Interviewer: The target is FlgN protein from an unclassified Anaerotruncus: MTEAENRFAQLIFKYEAFIDELAGQEETKYRSLISYDAGKVNHVISSQQAALMRLEQLDQKREAAAAEAGLSGLTLAQAAERIGGKEGERLKKSLKKIQEQISMIRFTNEKSIAFAKANLKALGSALPQEAPAAYTAPGARAAERASSSLFEKKI

The starting nanobody, numbered sequentially along its chain: QVQLQESGGGLVQAGGSLRLSCAASGRDFRIIPMGWFRQAPGTEREFVAAIPNYSGRTYYADSVKGRFTISIDKAKNTVYLQMNSLKPEDTAVYYCAADVVTEDGYLRRYWGQGTQVTVSS

A model of the two together, with the target as the first chain:
């Protein structure tokens, strides 16, 4: 594995840790919604909005690292195959974990939307001045950003 | 390409039970989670239940928790929704969904055609 390939792999591992953090935030948001904890809901929303900006920065670094490693134009799966060996297998495991977590963020977010729709009046009382969509949109946007940049186009 | 085929819908009296099935087919794909959504006339599609293929953790909308059970047969790429204690408000078209990794590594969500569930009072 070249030095450039190693730098690319380390950015993917950073992506994995970040997506795992987002999945935890989405679960916390759901639990805070069902307990009507306005302070905690608002805190998670702010954290997820900040996470969207960090995803943009990671995407830029990943694109640059891919170009440096000669991996531009490949899917992430193809890049892992090209790298090969133990490090390629480690990278494949990381990609599988990221995919799993993105899907879980989506489903947890959809569960939160269903709760919010079914409990609109109670939530309006507990979280005044908040539109119901404001609770759920940042997590959905983060999941869509990560999915689009990593798995719906070439690197 | 992945195709999802639902079955098991129908007409049932309130308090009754139905079991929905959704089989995933196609070539060169890996399913991560599968789930169920429903849509009543004049409403948006809403989440019902989900099960990730890689863990035993299940997710339910609060309106169905305790009455519905989602399960998966990984060998057949088939998800089931056991619906007990059905109520008229459960009347909807039920859609299967799956998040799938394609051969090229793309992550995509696929939807079934829907199956009608009608609960009479």
């Amino acid at each position: 594995m070249t030095e450039a390939e190693n730098r690319f792999a380390q950015l993917i591992f950073k992506y994995e840790a970040f997506i795992d953090e987002l999945a935890g935030q989405e679960e916390t948001k759901y639990r805070s919604l069902i307990s009507y904890d306005a302070g905690k809901v608002n805190h998670v929303i702010s954290s997820q909005q900040a996470a969207l900006m960090r995803l943009e920065q990671l995407d830029q670094k990943r694109e640059a690292a891919a170009a440096e490693a000669g991996l531009s134009g490949l899917t992430l799966a193809q890049a892992a195959e090209r790298i090969g060996g133990k490090e390629g297998e480690r990278l494949k495991k990381s990609l599988k974990k990221i995919q799993e977590q993105i899907s879980m963020i989506r489903f947890t977010n959809e569960k939160s939307i269903a709760f919010a729709k079914a409990n609109l009046k109670a939530l309006g009382s507990a979280l005044p001045q908040e539109a119901p969509a404001a609770y759920t949109a940042p997590g959905a946007r983060a999941a869509e950003r990560a999915s689009s940049s990593l798995f719906e186009k070439k690197i | 390409q992945v195709q999802l085929q639902e079955s098991g819908g129908g007409l049932v009296q309130a308090g009754g039970s139905l079991r929905l099935s959704c089989a995933a087919s196609g070539r060169d794909f890996r399913i991560i989670p599968m789930g169920w959504f429903r849509q009543a006339p004049g409403t948006e599609r809403e989440f019902v239940a989900a099960i990730p293929n890689y863990s035993g953790r299940t997710y339910y909308a609060d309106s169905v928790k305790g009455r519905f059970t989602i399960s998966i047969d990984k060998a057949k790429n088939t998800v089931y929704l056991q619906m007990n204690s059905l109520k008229p408000e459960d009347t909807a078209v039920y859609y299967c969904a799956a998040d799938v990794v394609t051969e090229d590594g793309y992550l995509r969500r696929y939807w079934g055609q829907g199956t009608q569930v009608t609960v009479s009072s």

Designer: Every structure and outcome here is a computed prediction, with no binding measurements behind it.

Interviewer: In the binder's CDR3, Tyr106 packs against target Thr75, Phe151, Glu152 and Lys153. Is Y106R an improvement or a regression?

Designer: A large predicted regression, with no reliable pose. This patch may prefer an aromatic ring to a flexible, charged chain.

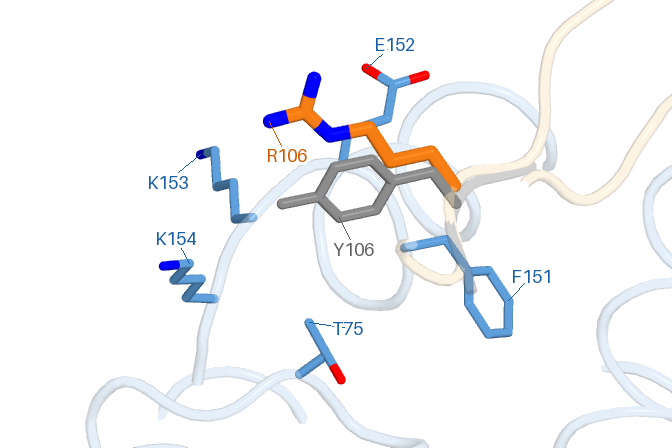
Y106R near target Thr75 and Phe151 to Lys154, with the old side chain gray, the new orange and the target blue. Throughout, dashed lines are the polar contacts of just the one model drawn; the discussion ignores those that don't recur across predictions.

Interviewer: Might G35S/Y59D/D104P be expected to bind more poorly? Gly35 in CDR1 grazes target Phe107, Tyr59 in CDR2 contacts Met104 and Lys111, and Asp104 in CDR3 makes a backbone hydrogen bond to Thr75.

Designer: Yes, much poorer binding is expected. No dependable pose emerges, and the blame can't be divided.

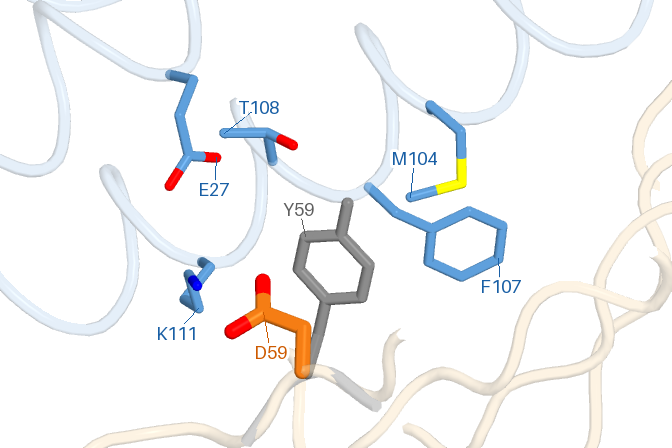
Y59D overlaid on the template's pose, near target Met104, Phe107 and Lys111.

Interviewer: Does Y106W, against target Thr75 and Phe151 to Lys153, strengthen the modelled hold?

Designer: Yes, predicted binding strengthens, and this becomes the template. Tryptophan keeps the same partners, probably covering them more fully with its larger rings.

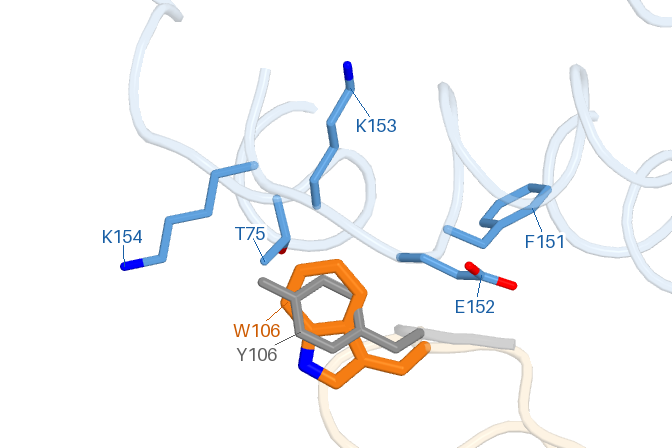
Y106W beside target Thr75 and Phe151 to Lys154.

Interviewer: Verdict on Y54T/D99K/G105S? Tyr54 in CDR2 rests on target Glu100. In CDR3, Asp99 hydrogen-bonds to Ser103, and Gly105's backbone to Gln99.

Designer: Very detrimental in the prediction, leaving no trustworthy pose. Lysine might be repelled by nearby target Arg106, but no substitution is isolated.

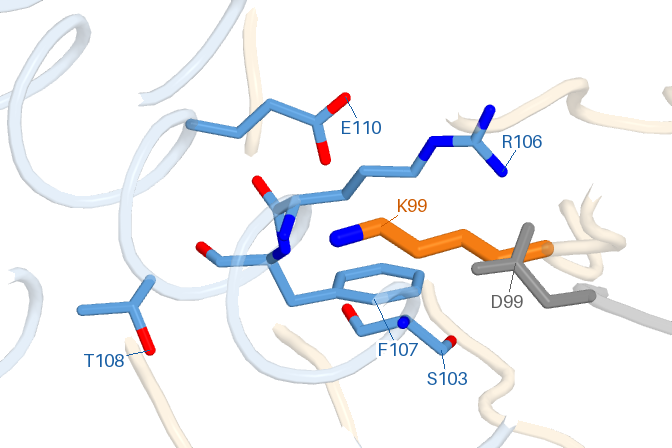
D99K overlaid on the template's pose, near target Ser103 and Arg106.

Interviewer: Leu107 in CDR3 packs against target Ile102 and Phe151, pairing backbones with the latter. Is L107F predicted to bind weaker or stronger?

Designer: Weaker, by prediction. Phenylalanine keeps those contacts and adds target Gln99, so the contacts don't explain the drop.

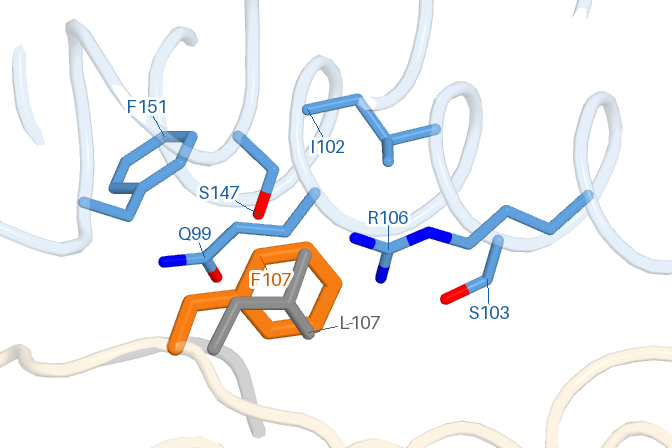
L107F among target Gln99, Ile102 and Phe151.

Interviewer: Binder Tyr59 only brushes target Met104, Thr108 and Lys111 in this template. Is Y59E favourable?

Designer: It is predicted to be neutral, so tyrosine stays. Glutamate forms a salt bridge with target Lys111, perhaps only repaying the cost of shedding water.

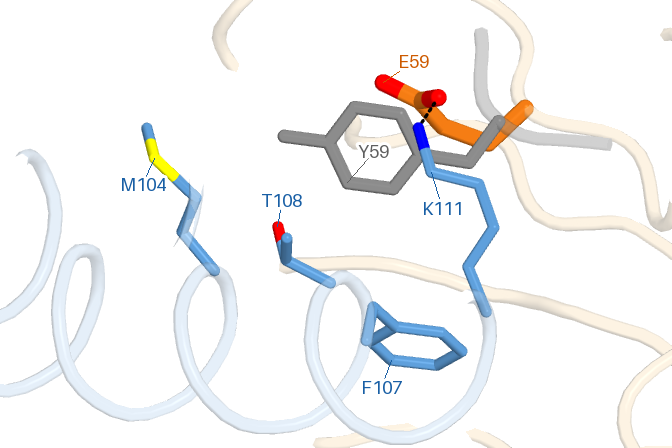
Y59E near target Met104, Thr108 and Lys111.

Interviewer: Is I32Y/G35Y/W106K an improvement or a regression? Ile32 in CDR1 contacts target Gln99 and Glu100, Gly35 grazes Phe107, and Trp106 covers the Phe151 patch.

Designer: A large computed regression, without a credible pose. Lysine at 106 echoes the earlier arginine, though either new tyrosine could also crowd the interface.

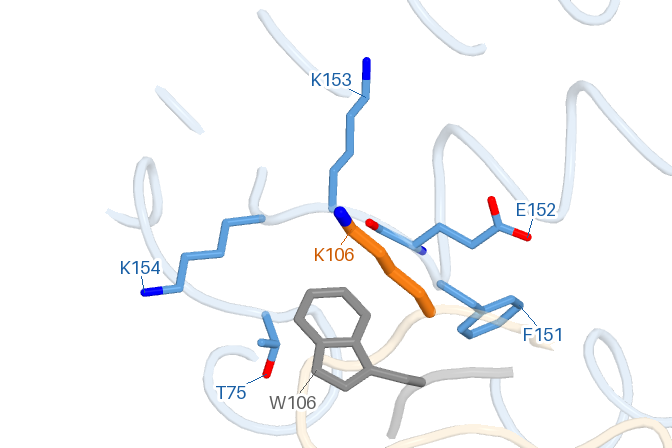
W106K overlaid on the template's pose, near target Thr75 and Phe151 to Lys154.

Interviewer: Might P33A/G56R/D104Y be expected to bind more poorly? Pro33 in CDR1 sits against target Ser103 and Phe107, Gly56 in CDR2 has no lasting contact, and Asp104 skims Thr75 and Ala77.

Designer: No, much better binding is expected, and all three enter the template. Ala33 retains only target Phe107, Arg56 finds no steady partner, and Tyr104 still just skims. The contacts don't account for the gain, and no single substitution can claim it.

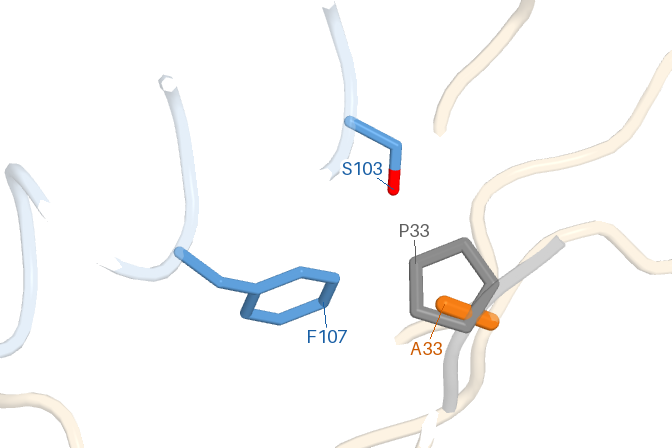
P33A beside target Ser103 and Phe107.

Interviewer: Binder Tyr54 rests on target Glu100 and hydrogen-bonds to its backbone. Does Y54W strengthen the predicted hold?

Designer: No, predicted binding stays roughly level. Tryptophan keeps the packing without the hydrogen bond, suggesting that bond is dispensable.

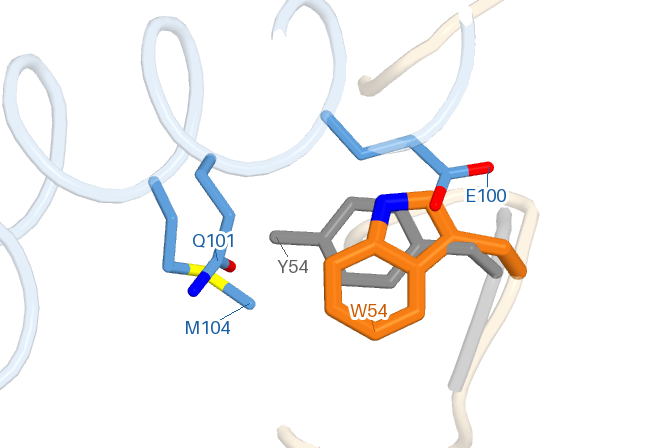
Y54W near target Glu100, Gln101 and Met104.

Interviewer: Verdict on L107V, where leucine meets target Ile102 and Phe151?

Designer: Strongly detrimental, as modelled. Valine packs only against target Gln99, and the backbone pairing disappears. Binder Ile32 shifts from Glu100 to Ser103, Trp106 leaves Thr75, and framework Phe37 leaves Phe107. Valine is probably too short to anchor the loop.

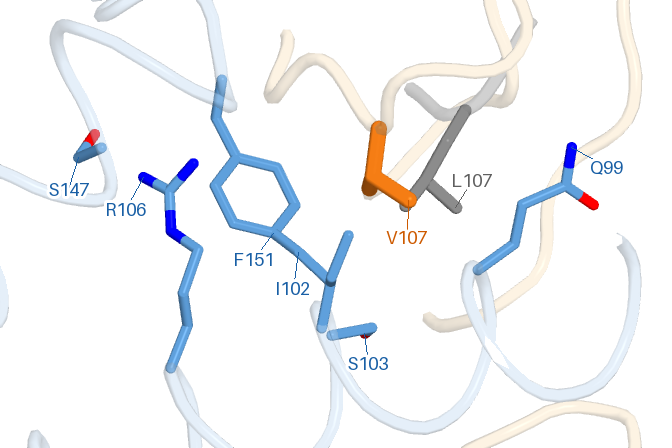
L107V among target Gln99, Ile102 and Phe151.

Interviewer: Ala50 in CDR2 touches target Phe107. Would A50F be expected to bind weaker or stronger?

Designer: Stronger, the prediction says, so it joins the template. Phenylalanine reaches target Met104 as well as Phe107, plausibly filling space over a hydrophobic stretch of helix.

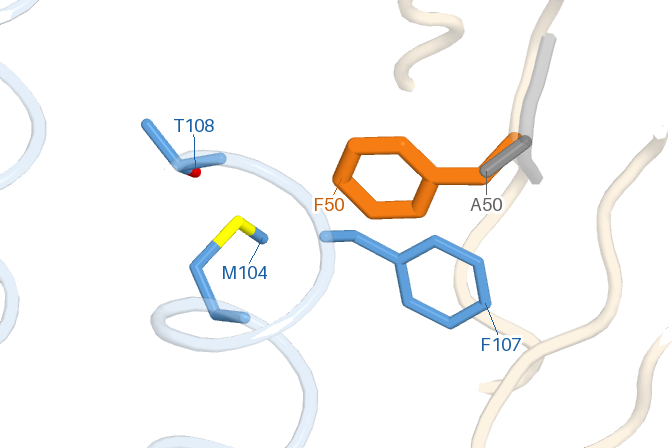
A50F beside target Met104 and Phe107.

Interviewer: Is F50A/Y54S/W106I favourable? Phe50 covers target Met104 and Phe107, Tyr54 holds Glu100, and Trp106 spans Thr75 and Phe151 to Lys154.

Designer: No, it is predicted to be highly unfavourable. Ala50 loses target Met104, though binder Pro52 picks it up. Ser54 hardly reaches Glu100, and Ile106 only brushes Phe151 and Glu152. The combined loss of packing is the likely cause.

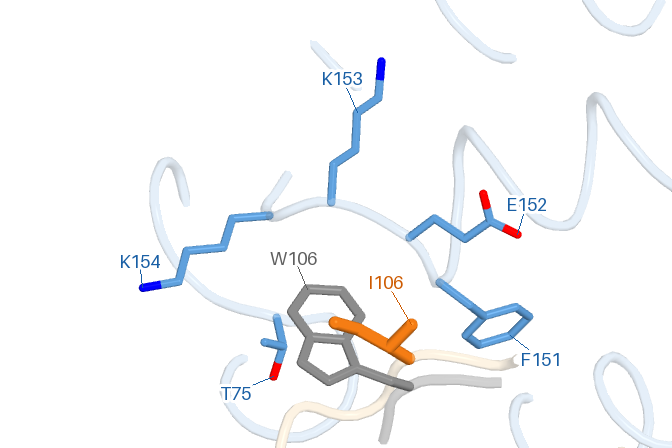
W106I near target Thr75 and Phe151 to Lys154.

Interviewer: Is Y54N, replacing the tyrosine on target Glu100, an improvement or a regression?

Designer: Neither; it is modelled on par with the template. Asparagine also packs against and hydrogen-bonds to Glu100, so a ring seems unnecessary.

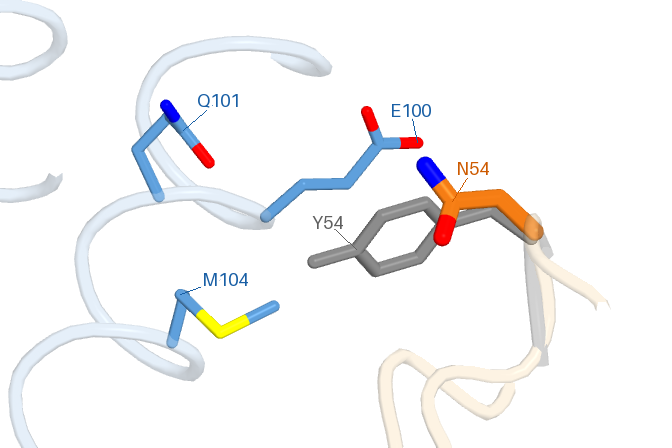
Y54N near target Glu100, Gln101 and Met104.

Interviewer: Might Y54S alone, at that same Glu100 contact, be predicted to bind more poorly?

Designer: No, similar binding is expected, and tyrosine stays. Serine makes only glancing contact, so this position appears to contribute little. That points to positions 50 and 106 in the F50A/Y54S/W106I loss.

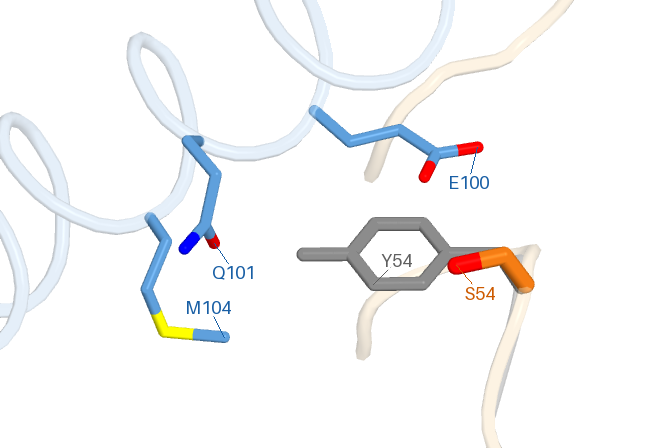
Y54S near target Glu100, Gln101 and Met104.

Interviewer: Leu107 still meets target Ile102 and Phe151. Does L107F strengthen this template's computed hold?

Designer: No, predicted binding is about unchanged, so leucine remains. Phenylalanine again keeps both partners and adds target Gln99, while binder Gly105 loses its hydrogen bond to Gln99. Its effect seems to depend on the template, but it helps in neither.

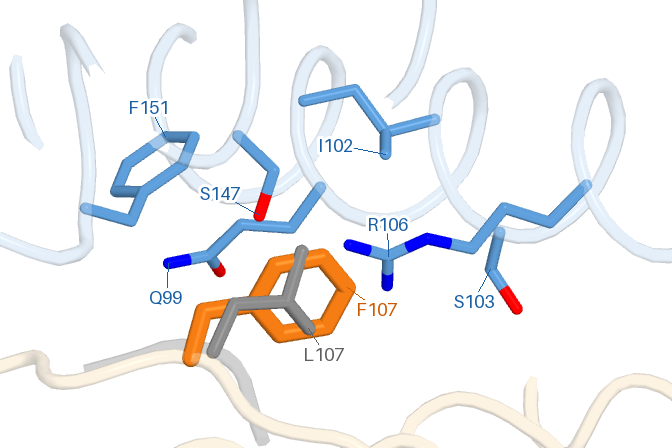
L107F among target Gln99, Ile102 and Phe151.

Interviewer: Verdict on W106T, where tryptophan spans target Thr75 and Phe151 to Lys154?

Designer: Detrimental, by prediction. Threonine just grazes target Phe151 and Glu152. Binder Asp99 gains contact with Phe107, but Tyr104 loses its backbone bond to Thr75, and Leu107 loses both packing and backbone pairing with Phe151. The large ring probably steadies its neighbours too.

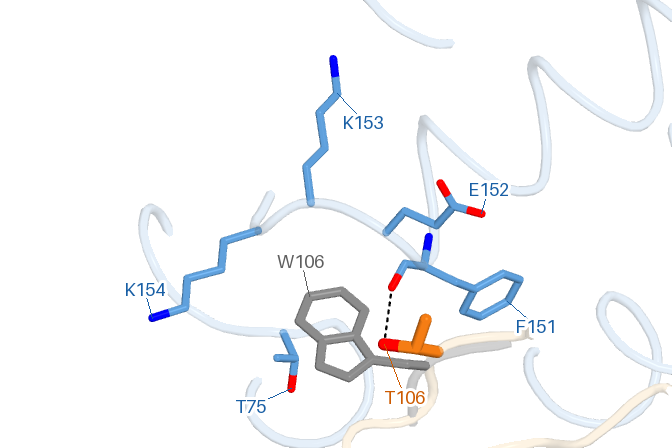
W106T near target Thr75 and Phe151 to Lys154.

Interviewer: Binder Asp99 packs against and hydrogen-bonds to target Ser103. Is D99T predicted to bind weaker or stronger?

Designer: Far weaker, as modelled, with no reliable pose. Threonine may lack the reach for that bond, and it removes a negative charge near target Arg106.

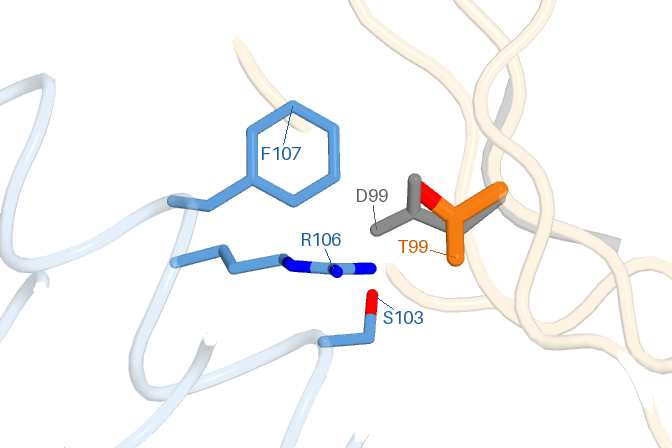
D99T overlaid on the template's pose, near target Ser103, Arg106 and Phe107.

Interviewer: Which design is best overall?

Designer: The one carrying P33A/A50F/G56R/D104Y/Y106W, with a confidently modelled interface and much better predicted binding than the start: QVQLQESGGGLVQAGGSLRLSCAASGRDFRIIAMGWFRQAPGTEREFVAFIPNYSRRTYYADSVKGRFTISIDKAKNTVYLQMNSLKPEDTAVYYCAADVVTEYGWLRRYWGQGTQVTVSS

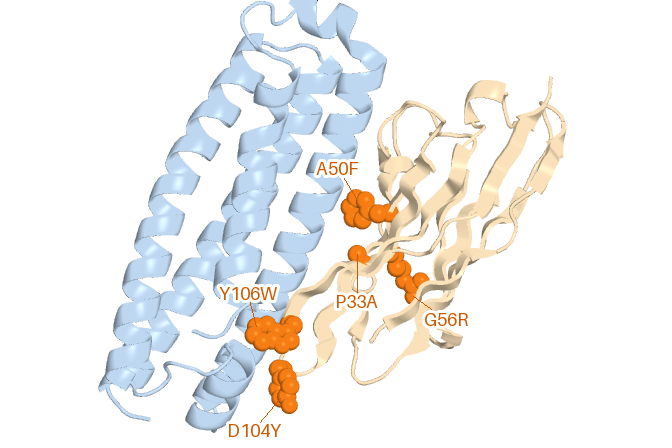
The final complex, with the target pale blue, the binder pale orange and the changed side chains as orange spheres.

Interviewer: What does this target want from a binder?

Designer: The predictions favor hydrophobic cover over two areas. On the helix bearing target Met104 and Phe107, phenylalanine suits binder position 50, alongside framework Phe37 and Phe47. Around target Phe151, they favor a large aromatic at binder 106, preferably tryptophan, and leucine at 107, reaching Ile102 while pairing backbones with Phe151.

They also favor keeping binder Asp99 against target Ser103, and Ala33, Arg56 and Tyr104 as a set. Salt bridges from binder Glu44 to target Lys117 and from Arg109 to Glu110 persist, though their value is untested. Binder position 54 tolerates varied side chains, and 59 accepts glutamate without gain. The things to avoid are small or positively charged residues at 106, a shorter side chain at 107, and losing the aspartate at 99.